# Mutations in a minibinder against an Ideonella MerR family regulator

The target is a MerR family transcriptional regulator from Ideonella.

Target sequence: MSRHITTFEAWLSLDEFCRVGALSPDWVRSRLSTGLLQAVAGEAAECFDAAMLQRACRMAALERDFDAVPELAALVADLETEISRLRARLQHLGWEDASETDAQ

Starting binder sequence: KKKKKELEEILEMIKKALFPFFANRKVKYLIIKNIKKKKKKGGDNEDEIKDKLKKFMKLLKKIRNELKHLLKILKKKFKKDDKDD

Backbone model:
């Protein structure tokens, strides 16, 4: 059950991407045309993975909940992802442990 | 040597992530443009627009503070390495 899960990627078509993410197809196509979203295989069919879906959903939420312009929504989504990655790497190196000793 | 190279990569990633908030005039321009655009439209729903802007500024501040925190951890590590030299 758990041995191979970390390498499984759900490749989504554009229709599946929009359906699973509850994203407007017009919104997705607009962000693809401006380069704020990118697909993996653009020749025969556009394909998306789970990370792209998570990013798109976050961008859409930022635009909806905060009225962020698309470029700013993409920037914020990318910054949040980078922060999560940096935290994980620092924790792996043992440098982020200071958060547990917050006694004052 | 390998750990130092990895730490240098992490530091560069943090600087790259901080650059949009501290040094990049384009990002500041986009933030200001976003606020001005919402103000213009928000004449009808002023309280809701102000609330959304306040929440957005809080989110940006939280991101900035988190990045500063991570950078502080790295700087502390660099100071410790300098002392050991």
């Amino acid at each position: 059950m758990s041995r191979h899960i970390t390498t499984f990627e759900a490749w989504l078509s554009l229709d599946e991407f929009c359906r699973v993410g509850a994203l407007s197809p017009d919104w997705v196509r607009s962000r693809l045309s401006t380069g704020l979203l990118q697909a993996v295989a653009g020749e025969a069919a556009e394909c998306f993975d789970a990370a792209m879906l998570q990013r798109a959903c976050r961008m859409a939420a930022l635009e909806r909940d905060f009225d962020a312009v698309p470029e700013l929504a993409a920037l914020v989504a990318d910054l949040e992802t980078e922060i999560s990655r940096l935290r994980a790497r620092l924790q792996h190196l043992g440098w982020e442990d200071a958060s547990e000793t917050d006694a004052q | 040597k390998k750990k130092k190279k990895e730490l240098e990569e992490i530091l560069e990633m943090i600087k790259k992530a901080l650059f949009p908030f501290f040094a990049n005039r384009k990002v500041k321009y986009l933030i200001i443009k976003n606020i001005k655009k919402k103000k213009k439209k928000g004449g009808d729903n002023e309280d809701e627009i102000k609330d959304k802007l306040k929440k957005f500024m809080k989110l940006l501040k939280k991101i900035r503070n988190e990045l500063k925190h991570l950078l502080k951890i790295l700087k502390k590590k660099f100071k410790k390495d300098d002392k050991d030299d």

All structures and binding outcomes here are computed predictions, and none is measured experimentally.

## Binder helices 2 and 3 along the target

The mutant carrying Glu6Val, Leu67Tyr and Leu70Gln underperforms the starting design in predicted binding. Originally, binder Glu6 forms a salt bridge with target Arg89, while the two leucines rest against target Ile83 and Leu86. The mutant cannot be placed reliably, so its contacts are unknown.

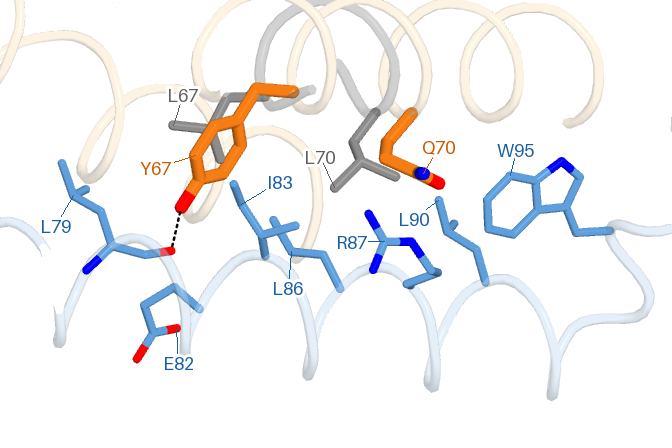
Leu70Gln and Leu67Tyr near target Ile83 and Leu86, with old side chains gray, new ones orange and target residues blue. Dashes in these pictures mark polar contacts in a single prediction; the text follows the consensus of the predictions, so the two can differ.

Judged against the starting design, Glu9Ser with Ile49Lys and Ile73Val improves predicted binding, and all three carry forward. Binder position 9 loses its salt bridge to target Arg89, position 73 leaves target Trp95, and Lys49 only grazes target Asp67. Binder Leu30 replaces Ile31 against target Leu72, but the contacts do not clearly explain the gain.

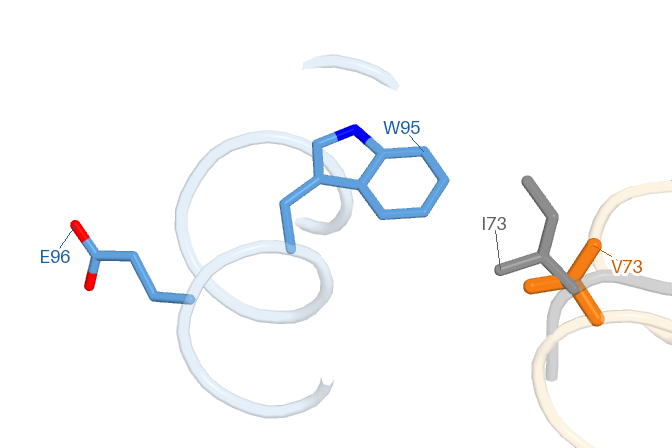
Ile73Val with target Trp95 and Glu96.

Introducing Leu30Ile, Glu66Ser and Leu67Met is predicted to lower binding sharply, leaving no dependable bound arrangement. Beforehand, binder Leu30 touches target Glu71 and Leu72, and the other two share target Ile83. Serine cannot reproduce the glutamate's salt bridge to target Arg87, which may contribute.

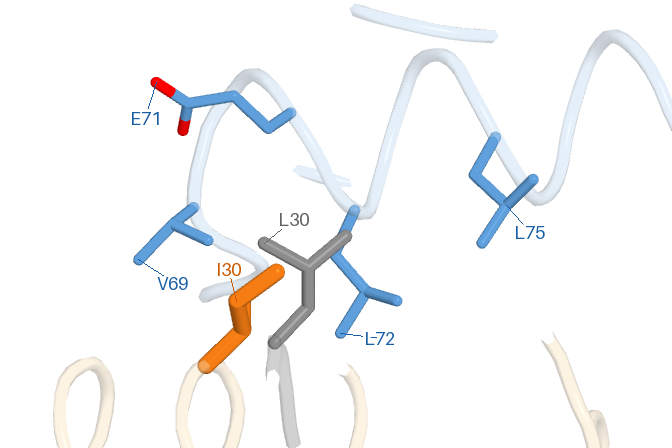
Leu30Ile with target Glu71, Leu72 and Leu75.

The modelled affinity of the Phe22Arg, Leu53Asn and Phe56Leu mutant comes out far ahead, making it the best design so far. Binder positions 22 and 53 have no stable target contact before or after. On helix 3, Leu56 retains target Phe66, Ala68 and Leu72 but cedes target Val76 to binder Leu59. The smaller hydrophobic side chain may let the helix settle better, although its effect is not isolated.

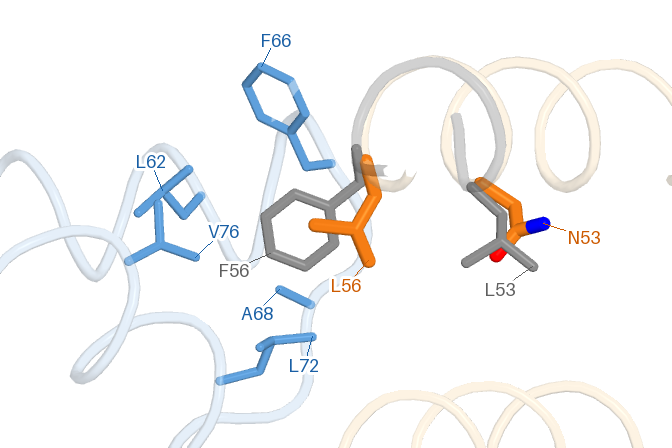
Phe56Leu and Leu53Asn with target Phe66, Ala68, Leu72 and Val76.

Put simply, Leu30Glu, Lys33Leu and Asn34Lys make the binder stick much less tightly in the prediction, with no trustworthy placement. On helix 2, the original Asn34 hydrogen-bonds to the backbone of target Asp67 and Val69, and binder Lys33 pairs with target Glu71. Removing that lysine while adding a nearby acid could turn attraction into repulsion.

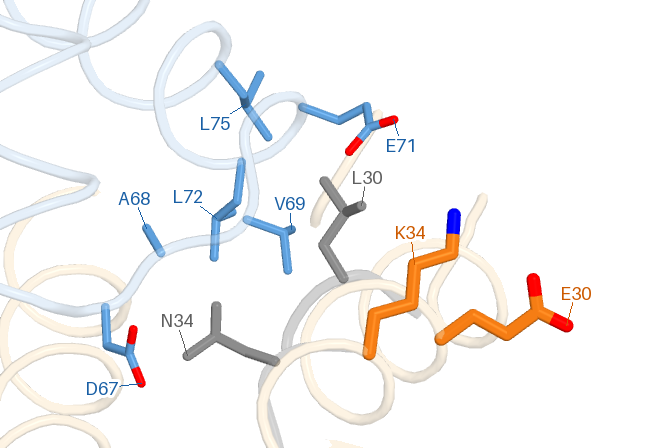
Asn34Lys and Leu30Glu with target Asp67, Val69, Glu71 and Leu72.

## The target helix around Leu86

The Met13Asp, Phe21Ala and Lys77Gln mutant is expected to bind far more weakly than the best design so far. On binder helix 1, position 13 trades packing against target Leu86 for a salt bridge to target Arg89, close to the target's like-charged Glu82. Binder Gln77 loses only a marginal contact, whereas Ala21 no longer reaches target Leu79, plausibly exposing hydrophobic surface.

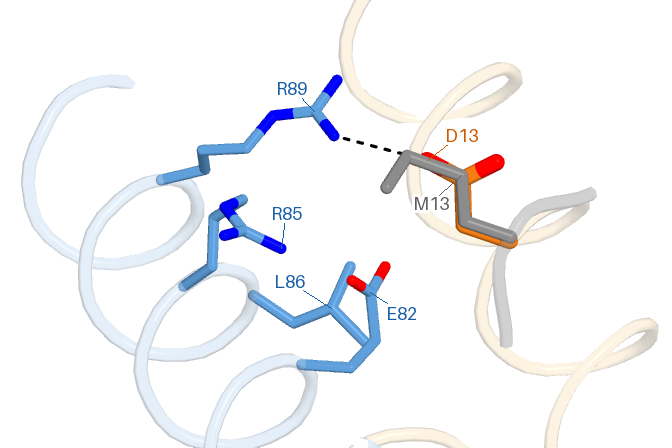
Met13Asp with target Glu82, Arg85, Leu86 and Arg89.

The binder carrying Met13Asp, Ile14Val and Leu70Phe outperforms the best design so far in computed binding and replaces it. Binder Asp13 now pairs with target Arg85 and Arg89, and binder Val14 keeps target Leu86. Where Leu70 met only target Leu90, the phenylalanine spans target Ile83, Leu86, Arg87 and Leu90, probably burying more surface. Since Asp13 is tolerated here, Phe21Ala becomes the likelier cause of the preceding loss.

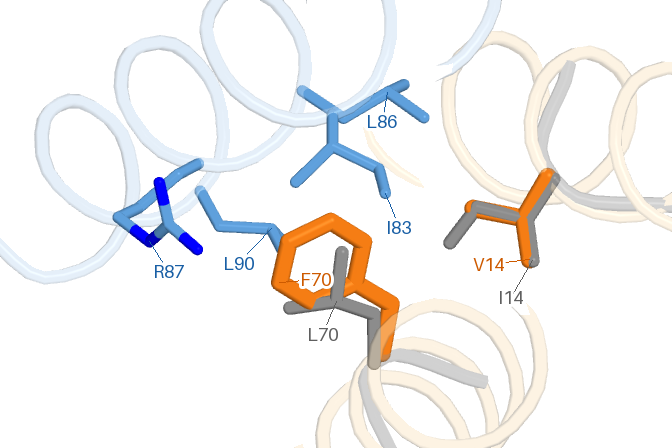
Leu70Phe and Ile14Val with target Ile83, Leu86, Arg87 and Leu90.

## Target Phe66 and the adjoining loop

Against the best design so far, Asn24Leu with Lys55Gly and Leu74Ala confers greatly diminished predicted binding. Binder position 24 stays off the interface, but position 55 nearly loses target Phe66 and position 74 nearly loses target Leu90. Both truncations remove nonpolar packing, and glycine may also destabilize helix 3.

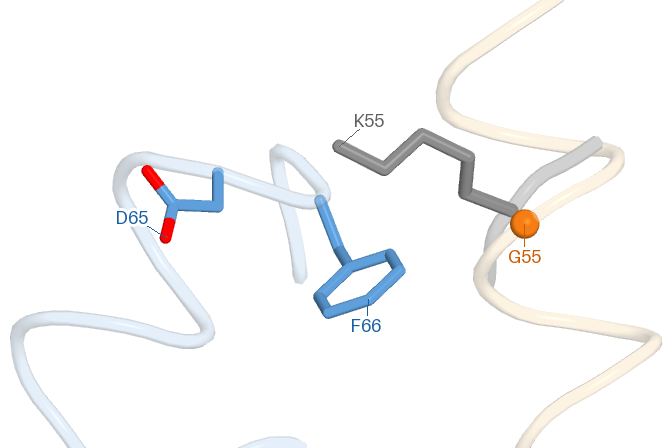
Lys55Gly with target Asp65 and Phe66.

Introducing Lys3His, Val27Trp and Lys37His lowers modelled binding substantially. Binder positions 3 and 27 have at most glancing contacts in either form. His37 stays against target Val69 but loses the lysine's salt bridge and backbone hydrogen bond to target Asp67, presumably because histidine is shorter and mostly neutral.

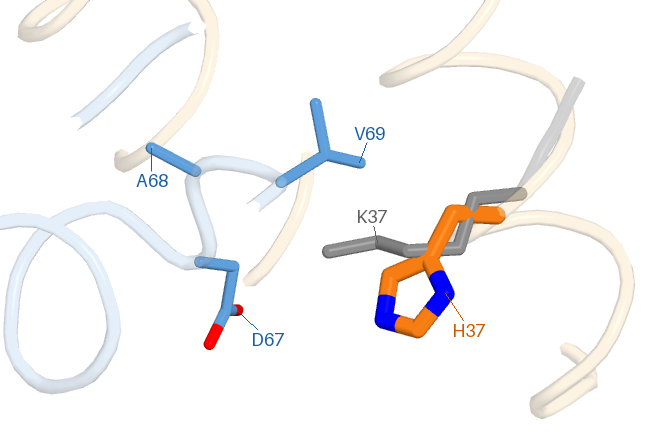
Lys37His with target Asp67, Ala68 and Val69.

With Ala17Lys, Lys37Ile and Leu56Gln, predicted affinity comes out far behind, and the binding geometry is uncertain. Binder Ala17 originally just brushes target Leu79 and Glu82. Isoleucine cannot pair with target Asp67, and glutamine puts a polar amide where leucine met the target's nonpolar Phe66, Ala68 and Leu72. Either could be costly.

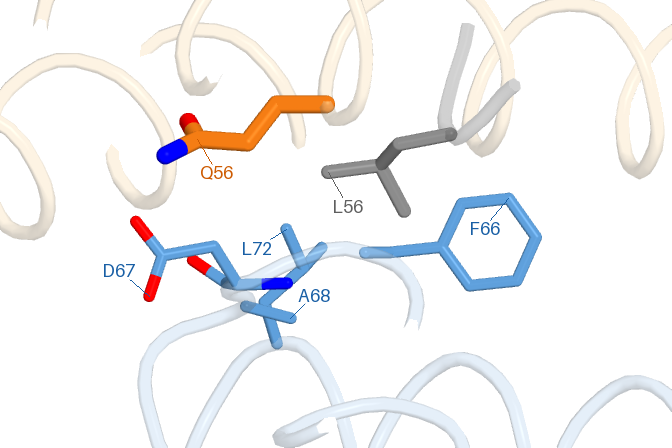
Leu56Gln with target Phe66, Ala68 and Leu72.

## Charged and nonpolar contacts across both regions

Together, Ile10Tyr, Lys52Phe and Phe70Tyr are predicted to make the binder stick less tightly. Binder Tyr10 and Tyr70 gain hydrogen bonds to target Arg89 and Arg87, respectively, but the first leaves target Leu90 and the second leaves target Ile83 and Leu86. Binder position 52 also loses its backbone hydrogen bond with target Arg64. The new polar contacts apparently do not repay these losses.

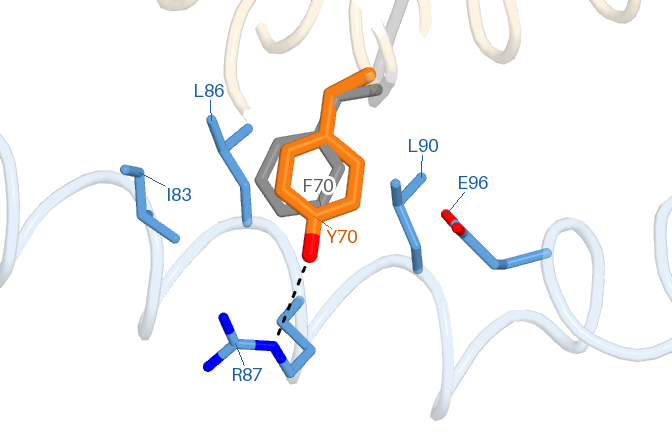
Phe70Tyr with target Ile83, Leu86, Arg87 and Leu90.

The Asp13Met, Ala17Glu and Lys80Ser mutant is expected to show much weaker binding. Binder Met13 regains target Leu86 at the cost of its arginine salt bridges, while position 80 remains out of contact. Binder Glu17 presses against target Leu79 and Glu82, and binder Pro20 and Lys26 leave target Leu75. Methionine served in earlier designs, so crowding or repulsion at position 17 seems the likelier problem.

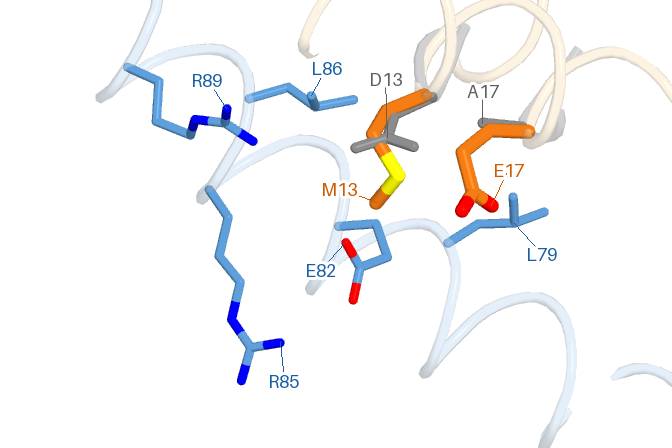
Asp13Met and Ala17Glu with target Leu79, Glu82, Arg85 and Arg89.

The binder carrying Leu30Asn, Lys52Glu and Lys55Leu greatly underperforms the best design so far in predicted binding and has no well-defined position on the target. Both lysines originally lie against target Phe66, and Lys52 also meets target Asp65 and Asp67, which would probably repel a glutamate. Binder Asn30 also offers less nonpolar surface to target Leu72.

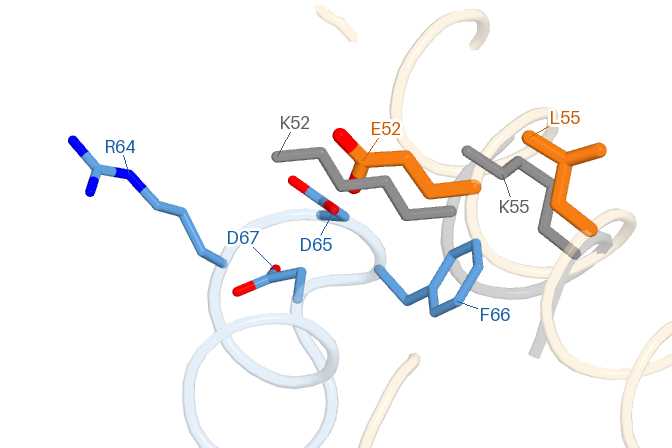
Lys52Glu and Lys55Leu with target Arg64, Asp65, Phe66 and Asp67.

Judged against the best design so far, Ala17Ser with Phe21Arg and Lys55Asn strongly diminishes computed binding. Binder Ser17 keeps its faint contacts and Asn55 still touches target Phe66. Binder Arg21, however, loses target Leu79, and packing against target Leu75 disappears too. As with alanine, this suggests that position 21 needs a large hydrophobic group.

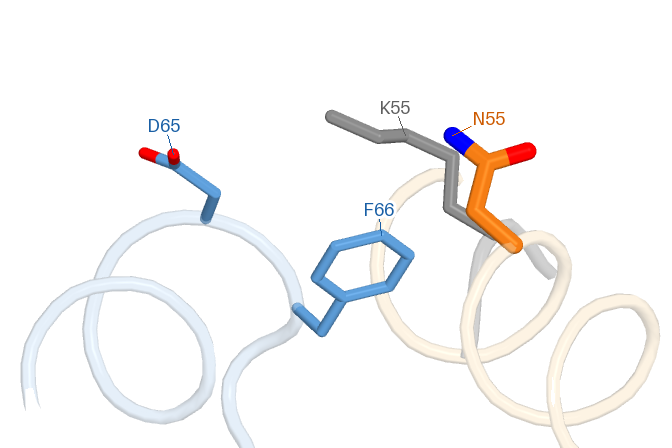
Lys55Asn with target Asp65 and Phe66.

Introducing Lys33Asp, Lys37Glu and Glu66Asn lowers predicted binding. Binder position 33 remains peripheral. Positions 37 and 66 keep their packing against target Val69 and Ile83 but lose their salt bridges to target Asp67 and Arg87, respectively. Charge pairing thus appears to add something beyond packing.

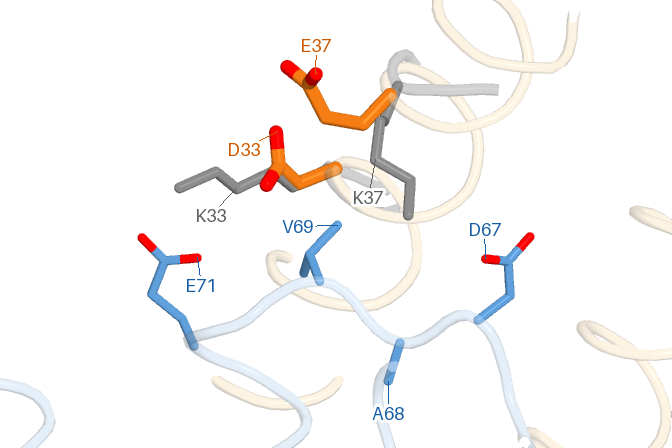
Lys37Glu and Lys33Asp with target Asp67, Val69 and Glu71.

The computed affinity of the Ser9Asp, Leu30Met and Ile63Leu mutant comes out far behind. Binder Met30 adds target Leu75 and binder Leu63 adds target Glu80. Meanwhile, binder position 9 loses its hydrogen bond to target Arg89, Lys26 leaves target Leu75, and Lys37 loses its salt bridge. Even conservative mutations may shift the fit enough to disturb polar contacts.

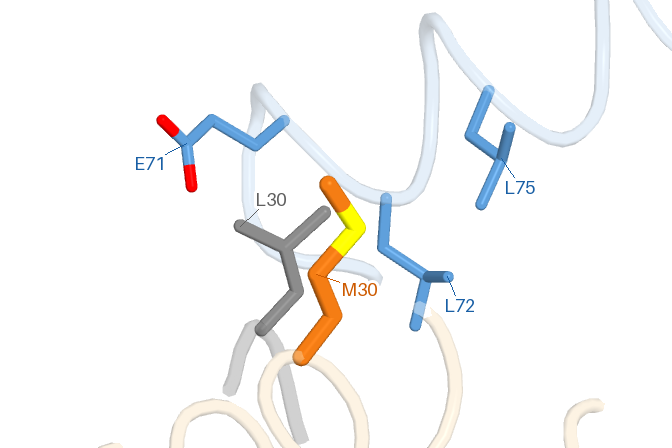
Leu30Met with target Glu71, Leu72 and Leu75.

In short, Glu6Leu, Asp13Trp and Leu56Gln are predicted to make the binder stick far less tightly, and no reliable complex emerges. The first two remove the acids paired with target Arg89. The third again places glutamine at the site facing target Phe66 and Leu72, consistent with a need for hydrophobicity there.

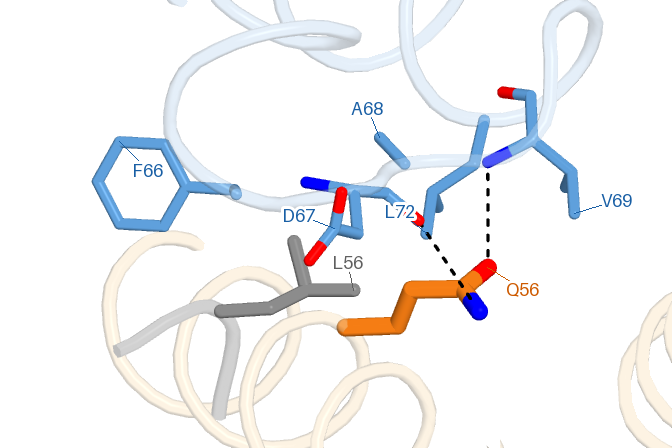
Leu56Gln with target Phe66, Ala68, Val69 and Leu72.

The Ile10Gln, Asn34Leu and Lys37His mutant is expected to bind much more weakly, and its placement is unresolved. Binder Ile10 originally covers target Arg89 and Leu90, while binder Asn34 and Lys37 hydrogen-bond to the target loop's backbone. A leucine side chain cannot make such bonds and glutamine is less hydrophobic than isoleucine, so both ends of the interface may suffer.

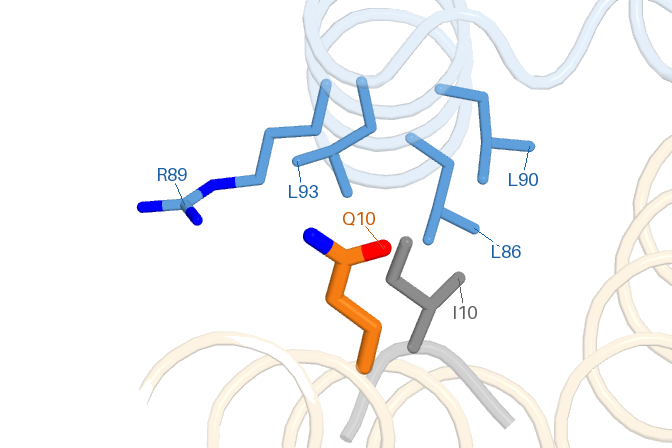
Ile10Gln with target Leu86, Arg89, Leu90 and Leu93.

## The whole interface

The best design overall carries Glu9Ser, Met13Asp, Ile14Val, Phe22Arg, Ile49Lys, Leu53Asn, Phe56Leu, Leu70Phe and Ile73Val. It is predicted to bind far better than the starting design, with a confidently modelled interface.

Final binder sequence: KKKKKELESILEDVKKALFPFRANRKVKYLIIKNIKKKKKKGGDNEDEKKDKNKKLMKLLKKIRNELKHFLKVLKKKFKKDDKDD

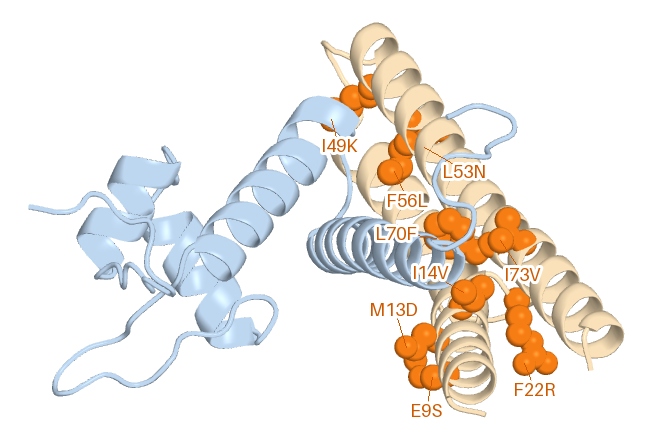
The final complex, with the target pale blue, the binder pale orange and side chains that differ from the start as orange spheres.

Because mutations always come in groups, preferences at single positions are inferences. The predictions favor a hydrophobic stripe along the target. Binder Leu56 and Leu59 cover target Phe66, binder Leu30 meets target Leu72, and binder Phe21 and Ile63 meet target Leu79. Further along, binder Ile10, Val14, Leu67, Phe70 and Leu74 together cover target Ile83, Leu86 and Leu90.

Around this stripe, the predictions favor complementary polar groups: lysines at binder positions 37, 52 and 55 near the target's acidic Asp65 and Asp67, asparagine at 34 for the target loop's backbone, and acids at 6, 13 and 66 facing target Arg85, Arg87 and Arg89. They disfavor acids at binder positions 17, 37 and 52, polar replacements at 10, 21, 30, 56 and 70, truncation at 21, 55 and 74, and even similar hydrophobic substitutes for Leu30.